# Designing a minibinder for ribosomal protein bS6

The target is small ribosomal subunit protein bS6 from a Bacteroidota bacterium.

Target sequence: MPRLDPVNQYEVTQIWPPDLSPEEYKTYLEEFNTFLTQNGAEIVNQEVWGLRRLAYPIAKRESGYYVYTEFRSPASFLGQLRRYLQLRSYVLRELIVKLDKHAVEFNRRRQEKLRNQTPSQV

Starting binder: GKSAIQKLFEDFVEIPIKRYEKSPHKARFYVEDGKLVEVSLEGFKDPEKRKKAEEFFKENLKIINQ

Computed backbone of the complex, before any changes:
Amino acid sequence: MPRLDPVNQYEVTQIWPPDLSPEEYKTYLEEFNTFLTQNGAEIVNQEVWGLRRLAYPIAKRESGYYVYTEFRSPASFLGQLRRYLQLRSYVLRELIVKLDKHAVEFNRRRQEKLRNQTPSQV
Amino acid sequence: GKSAIQKLFEDFVEIPIKRYEKSPHKARFYVEDGKLVEVSLEGFKDPEKRKKAEEFFKENLKIINQ
Repeated sequence: MPRLDPVNQYEVTQIWPPDLSPEEYKTYLEEFNTFLTQNGAEIVNQEVWGLRRLAYPIAKRESGYYVYTEFRSPASFLGQLRRYLQLRSYVLRELIVKLDKHAVEFNRRRQEKLRNQTPSQV
Repeated sequence: GKSAIQKLFEDFVEIPIKRYEKSPHKARFYVEDGKLVEVSLEGFKDPEKRKKAEEFFKENLKIINQ
């Protein structure tokens, strides 16, 4: 079936301003997740790392709000993703990385270790 | 501790940006096969400096993900 675009795994790390309201953080994350799932991406893992100290200031701020998302999608989705993030003024940094097989396997093992350390799914 | 992704932002991408100007208001990066494939910077007053910085990163920075 040569007509199907290959599905790859990506990660995107975003840094948002540290001084948004709790409601804004929640709303923006929900909008982002909805955008992914409505446009053919499958969320594999998402970790909200929250406020972290920056090694160098961004927009004169010494902290940033980190959002890490792993997803699967065709490469053709990336243009839509970049446009989505570009249009949102609160996205100060975005780093999209295409994961190779080794990075995918490493992340899968890490995710399983985290589940085994916190077995809250019983 | 710093994650590899946070170190990527701070040690290999942010430091050279600061060298050209104050850290830009927005920056976007795309990495494939351990290379920085795309850079987009906003907040430069001088568009020529912005383009030179973007070209420098694409040509001279390799983000090691392995």

Every structure and outcome here is computed, and none has been measured.

## 1. Position 10

Q: What does Glu10→Asp do in the binder's first helix?

A: The mutant draws level with the starting design in the prediction. Glu10 only grazes the target's Arg53, Leu54 and Tyr66, while the shorter Asp keeps the charge and rests against target Ala55. The starting design remains the current lead.

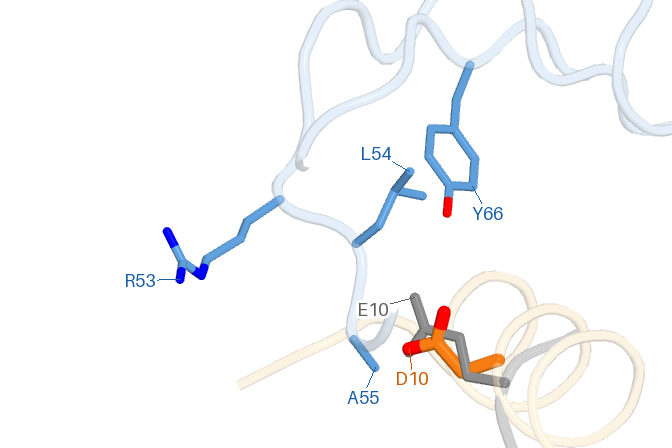
Glu10→Asp near target Arg53, Leu54, Ala55 and Tyr66, with the old side chain gray, the new one orange and target residues blue. Throughout, dashed lines are the polar contacts of just the one model drawn; the discussion ignores those that don't recur across predictions.

## 2. Positions 2, 6 and 13

Q: How does Lys2→Ile/Gln6→Glu/Val13→Glu, all in the first helix, fare?

A: It comes out ahead in the prediction and becomes the current lead. Lys2 and Val13 have no lasting target contacts, whereas Ile2 lies against target Trp49 and Arg52, and Glu13 meets target Tyr56 and forms a salt bridge with Arg93. Gln6 leans on target Tyr66, and its replacement pairs with Arg52. Acids suit this arginine-bearing surface, but no single change can be credited.

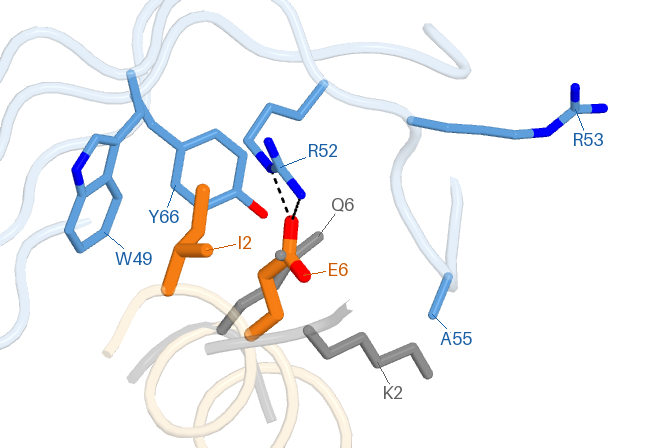
Gln6→Glu and Lys2→Ile beside target Trp49, Arg52 and Tyr66.

## 3. Positions 37, 38 and 42

Q: What happens with Val37→Lys/Glu38→Phe/Glu42→Lys, in the binder's second strand and a nearby loop?

A: The mutant falls far behind in the prediction, with no reliable bound structure, and is dropped. In the current lead, Val37 makes no stable contact, Glu38 forms a salt bridge with target Arg82, and Glu42 brushes target Gln86. Losing the bridge is a plausible cause, though any of the changes could contribute.

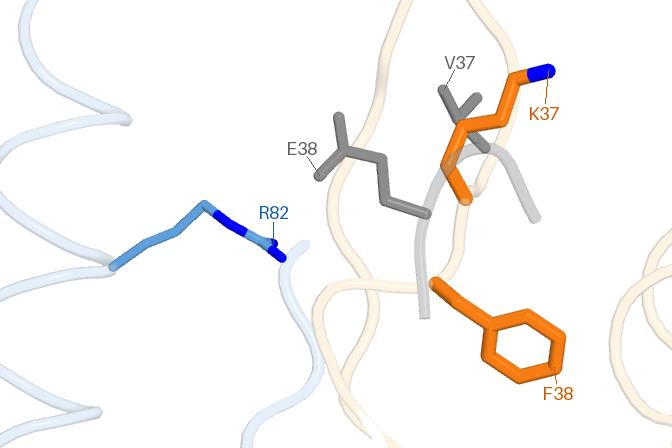
Glu38→Phe and Val37→Lys, overlaid on the current lead's pose, with target Arg82.

## 4. Position 38

Q: What about Glu38→Gly alone?

A: It underperforms heavily in silico, and the binder can no longer be placed with confidence. Glycine has no side chain to pair with target Arg82, and its flexibility tends to destabilize strands. Either effect could be responsible, and Glu38 stays.

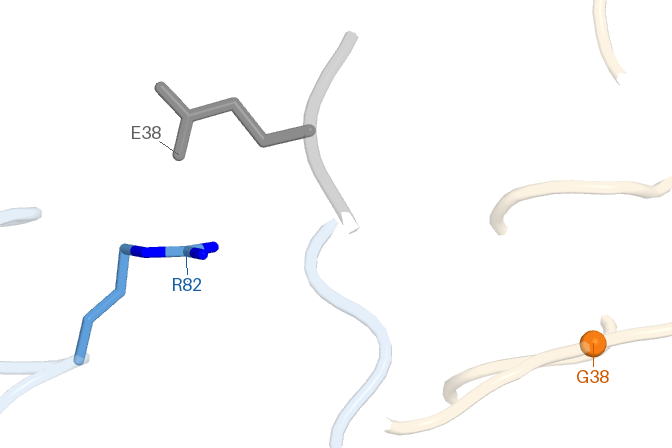
Glu38→Gly, overlaid on the current lead's pose, with target Arg82.

## 5. Position 42

Q: How does the binder respond to the loop change Glu42→Leu?

A: This mutant comes out far behind in the prediction and lacks a dependable binding mode. Glu42's faint contact with target Gln86 does not explain so large a drop. The acid may matter to the binder's own loop or overall charge, and it is retained.

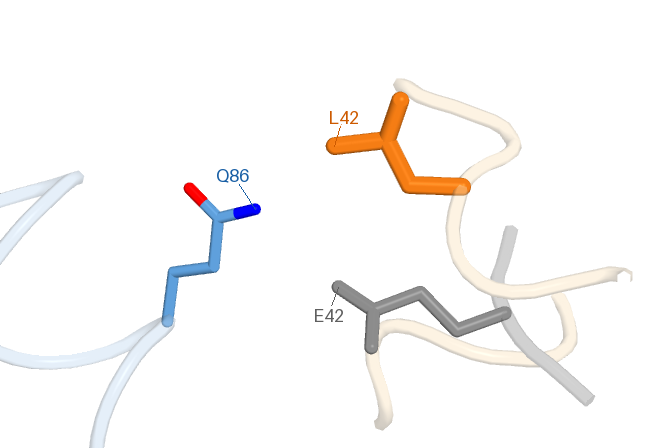
Glu42→Leu, overlaid on the current lead's pose, with target Gln86.

## 6. Position 6

Q: What follows from Glu6→Lys in the first helix?

A: The mutant badly underperforms in silico, leaving its placement uncertain. Glu6 pairs with target Arg52, and lysine would set a positive charge beside that arginine. Since the starting design docks with a neutral Gln here, repulsion may matter beyond the loss of the salt bridge. Glu6 is kept.

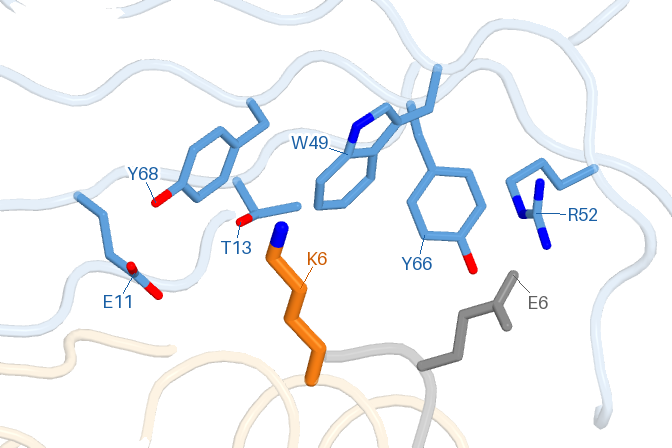
Glu6→Lys, overlaid on the current lead's pose, with target Trp49, Arg52 and Tyr66.

## 7. Positions 2, 10 and 14

Q: Where does Ile2→Met/Glu10→Trp/Glu14→Ile, along the same helix, leave the design?

A: Far behind in the prediction, without a convincing complex, so none of these changes is adopted. In the current lead, Ile2 touches target Trp49 and Arg52, Glu10 touches Ala55 and Tyr56, and Glu14 also meets Tyr56. Replacing the acids with hydrophobic bulk may crowd that target loop, but the effects cannot be separated.

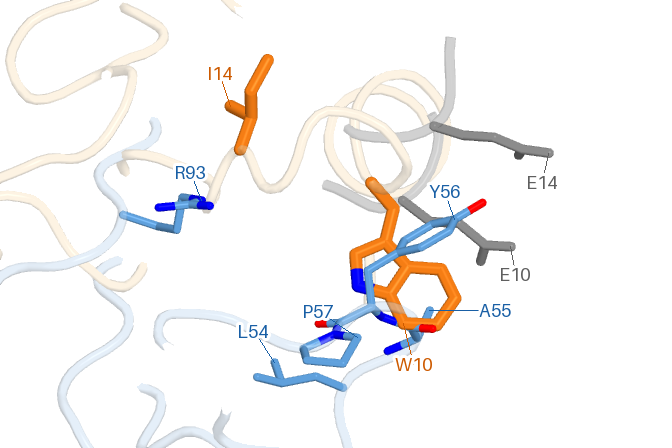
Glu10→Trp and Glu14→Ile, overlaid on the current lead's pose, with target Ala55, Tyr56 and Pro57.

## 8. Positions 28, 29 and 32

Q: How does Arg28→Gly/Phe29→Val/Glu32→Ala in the binder's first strand perform?

A: It underperforms by a wide margin in silico, gives no trustworthy pose and is discarded. This strand normally runs alongside a target strand, with Phe29 making backbone hydrogen bonds to target Glu94 and Ile96 and covering Leu95. Arg28 contacts target Gln86 and Glu94, and Glu32 forms a salt bridge with Lys98. All these side chains shrink at once, so the cause is unresolved.

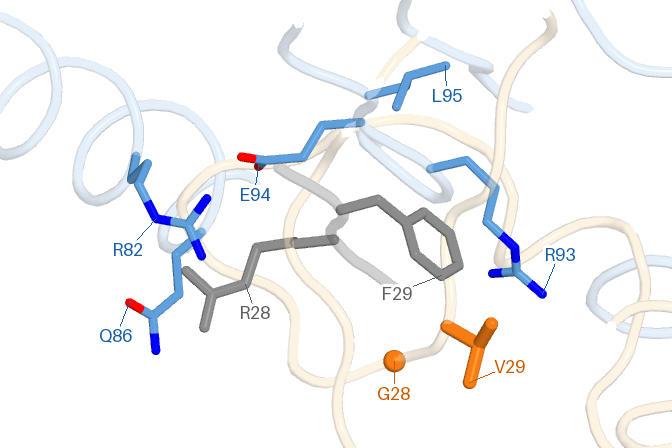
Phe29→Val and Arg28→Gly, overlaid on the current lead's pose, with target Gln86, Glu94 and Leu95.

## 9. Position 37

Q: What does Val37→Lys do by itself in the second strand?

A: It outperforms the current lead in silico and takes its place. Neither Val nor Lys holds a contact with the target, so the contacts do not explain the gain. The result does suggest that mutant 3 suffered from its changes at positions 38 and 42.

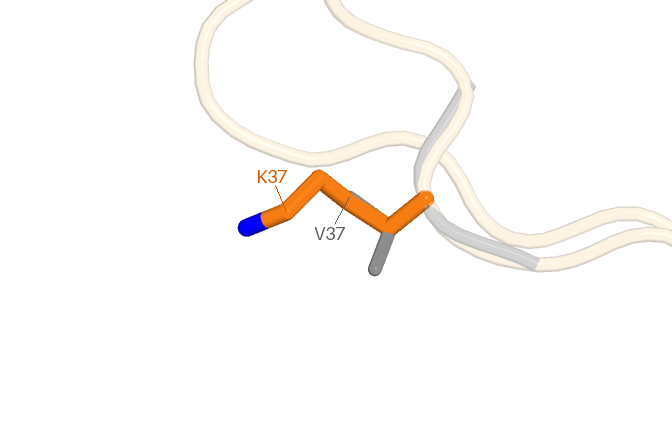
Val37→Lys, with no target residue close enough to be drawn.

## 10. Position 16

Q: What is the effect of Pro16→Met within the first helix?

A: The mutant comes out far ahead in the prediction and is now the current lead. Neither residue makes a lasting target contact. Proline interrupts a helix's backbone hydrogen bonding, so methionine may let the helix settle into a better shape.

Contacts do shift elsewhere. Binder Glu13 reaches target Ile58, and binder Glu14 hydrogen-bonds to target Tyr56. Binder Ser23 swaps its bond to target Arg93 for one to the Ala59 backbone, while binder Lys26 loses a bond to the backbone of target Gln86.

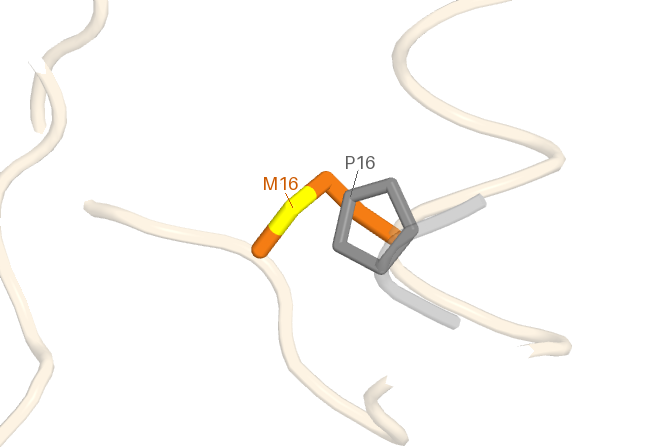
Pro16→Met, with no target residue near enough to be shown.

## 11. Position 2

Q: What happens when Ile2→Lys restores the original residue?

A: The two designs come out about even in the prediction, and Ile2 stays. Lysine still lies against target Trp49, though its charge sits close to Arg52. This tolerance hints that the gain in mutant 2 owes more to the new glutamates, although the binder has changed since then.

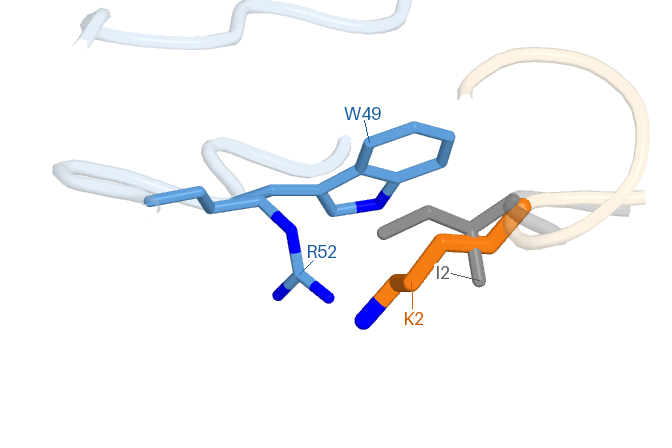
Ile2→Lys beside target Trp49 and Arg52.

## 12. Position 28

Q: How does Arg28→Gln fare in the first strand?

A: It performs on a par with the current lead in silico and is not adopted. Arg28 rests on target Glu94. Gln preserves that contact and adds hydrogen bonds to Glu94 and the Arg82 backbone, but binder Glu14 and Ser23 lose their bonds to target Tyr56 and Ala59. The positive charge here appears dispensable.

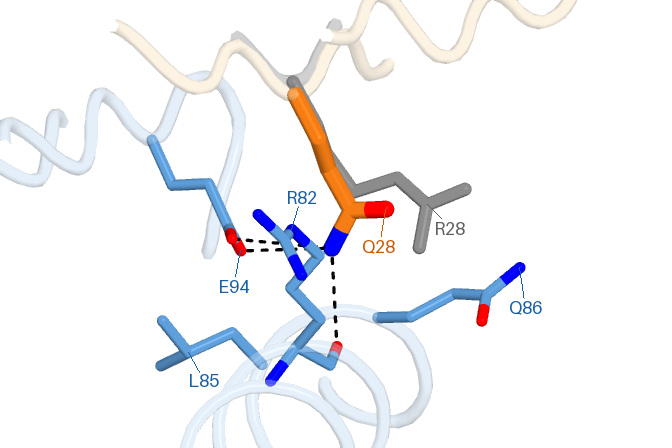
Arg28→Gln among target Arg82, Leu85, Gln86 and Glu94.

## 13. Position 13

Q: What does Glu13→Gln do in the first helix?

A: The prediction shows little difference, so Glu13 remains. Both side chains lie against target Tyr56 and Ile58. Gln replaces the salt bridge to Arg93 with a hydrogen bond and also bonds to the Pro57 backbone, amid small gains and losses elsewhere. A neutral polar partner seems enough for this arginine.

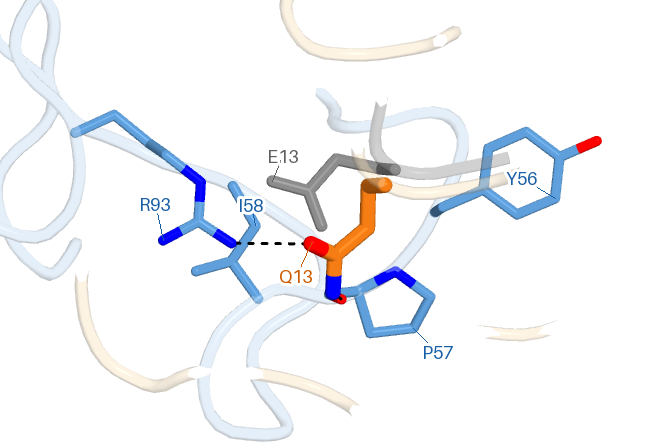
Glu13→Gln with target Tyr56, Pro57, Ile58 and Arg93.

## 14. Position 32

Q: And Glu32→Asp, in the first strand?

A: The mutant neither gains nor loses appreciably in silico. The shorter acid still touches target Lys98 but no longer forms the salt bridge, which suggests that this pairing adds little. The current lead keeps Glu32.

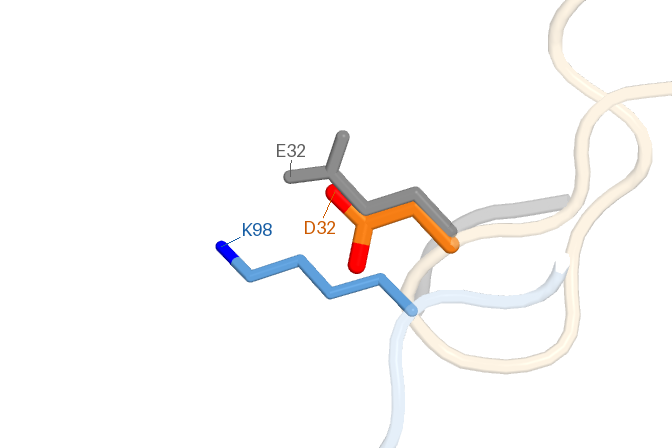
Glu32→Asp beside target Lys98.

## 15. Position 31

Q: What comes of the neighboring change Val31→Tyr?

A: It roughly matches the current lead in the prediction and is not carried forward. Tyr retains Val's backbone hydrogen bonds to target Ile96 and Lys98 and its contact with Val97, and also reaches Leu95. There is apparently room for a ring, but no clear reward for it.

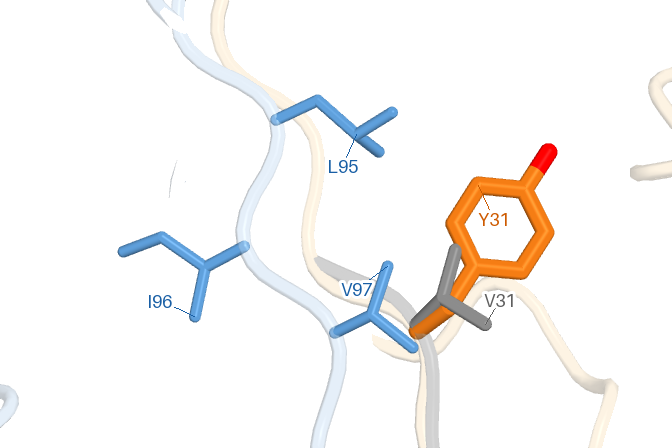
Val31→Tyr beside target Leu95, Ile96 and Val97.

## 16. Position 26

Q: How does Lys26→Glu, at the start of the first strand, compare?

A: It lands far behind in the prediction, with no well-defined complex. Lys26 touches target Gln86 and hydrogen-bonds to the backbone of Leu85, Arg88 and Val91, where a target helix gives way to a loop. Backbone carbonyl oxygens welcome lysine's positive amino group, whereas glutamate cannot donate those bonds and would probably be repelled. Lys26 stays.

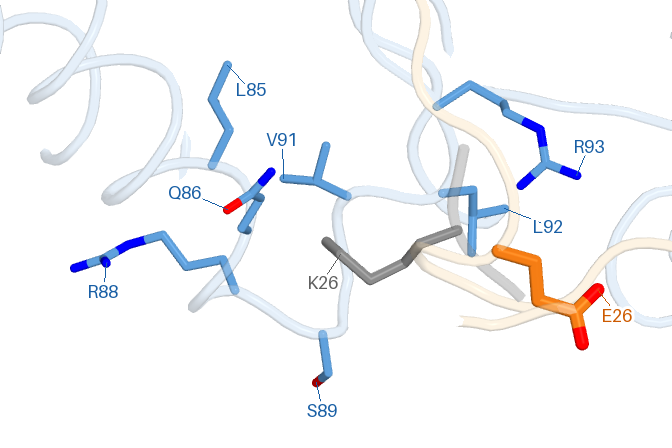
Lys26→Glu with target Leu85, Gln86, Arg88 and Val91.

## 17. Position 13

Q: What does Glu13→Phe do at this helix position?

A: The mutant underperforms in silico and is set aside. The ring contacts target Tyr56, Pro57, Ile58 and Arg93, but cannot hydrogen-bond to the arginine as Glu and Gln do. Binder Glu14 and Ile17 also lose interactions with target Tyr56, and binder Ser23 loses its bond to Ala59, although binder Lys26 regains its bond to Gln86. The site seems to prefer a flexible polar side chain.

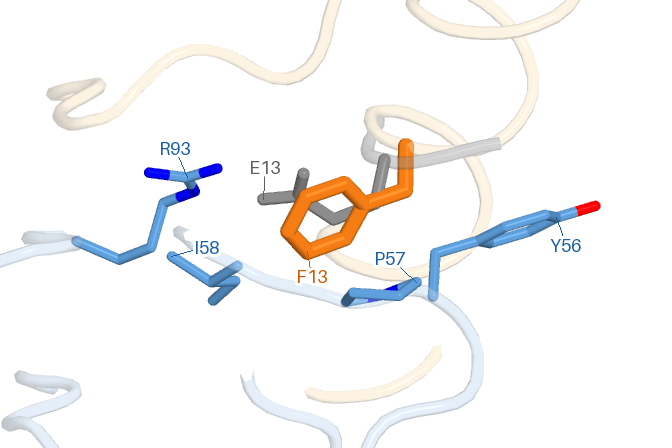
Glu13→Phe with target Tyr56, Pro57, Ile58 and Arg93.

## 18. Position 29

Q: What is the result of Phe29→Asn in the first strand?

A: It comes out far behind in the prediction, and no credible pose emerges. Asn could in principle keep the backbone bonds to target Glu94 and Ile96, but it is too small and polar to replace the ring on Leu95. With mutant 8, which carries Val here, this suggests a need for hydrophobic bulk. Phe29 is retained.

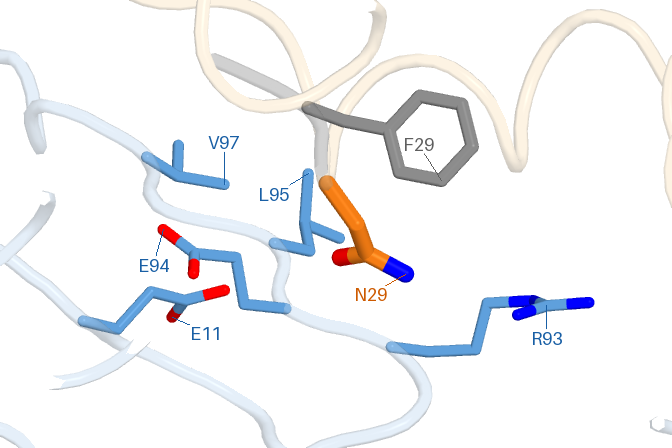
Phe29→Asn, overlaid on the current lead's pose, with target Glu94, Leu95 and Val97.

## 19. Position 28

Q: How does Arg28→Pro in the same strand turn out?

A: It severely underperforms in silico, with its position on the target unresolved, and Arg28 stays. Since Gln is tolerated, losing arginine's charge beside target Glu94 is an unlikely cause. Proline lacks a backbone NH and probably distorts the strand between binder Ala27 and Phe29, both of which bond to the target's backbone.

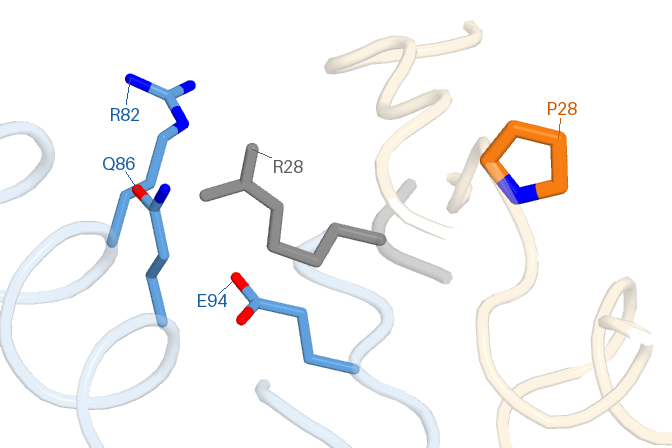
Arg28→Pro, overlaid on the current lead's pose, with target Arg82, Gln86 and Glu94.

## The best design and its lessons

Mutant 10 is the best overall. It carries Lys2→Ile/Gln6→Glu/Val13→Glu/Pro16→Met/Val37→Lys and comes out far ahead of the starting design in the prediction, with a confidently modelled interface.

Final binder: GISAIEKLFEDFEEIMIKRYEKSPHKARFYVEDGKLKEVSLEGFKDPEKRKKAEEFFKENLKIINQ

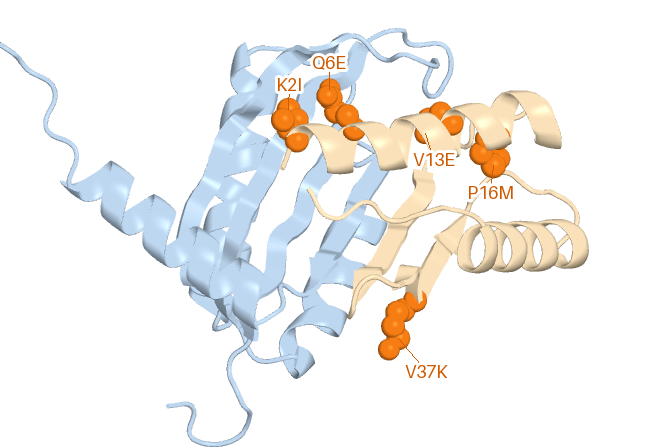
The final complex, with the target pale blue, the binder pale orange and side chains that differ from the start as orange spheres.

The predictions favor a binder strand, here Ala27 to Val31, that pairs with the target's backbone from Leu92 to Lys98. Along it they favor a large hydrophobic side chain at binder position 29, over target Leu95, and lysine at 26, facing the backbone of target Leu85, Arg88 and Val91. Position 28 accepts Arg or Gln, 31 accepts Val or Tyr, and 32 accepts either acid.

Beside that strand, they favor a helix with methionine rather than proline at 16. Its Ile5, Leu8 and Phe9 pack against target Leu95 and nearby residues, though these positions are never varied. The target's arginines are best met by Glu6 at Arg52, Glu or Gln at 13 for Arg93, and Glu38 at Arg82. Lys37 and Glu42 are also preferred, for reasons the contacts leave open.

The changes the predictions argue against are charge reversal at binder positions 6 and 26, phenylalanine at 13, proline at 28, a small polar residue at 29, glycine at 38 and leucine at 42.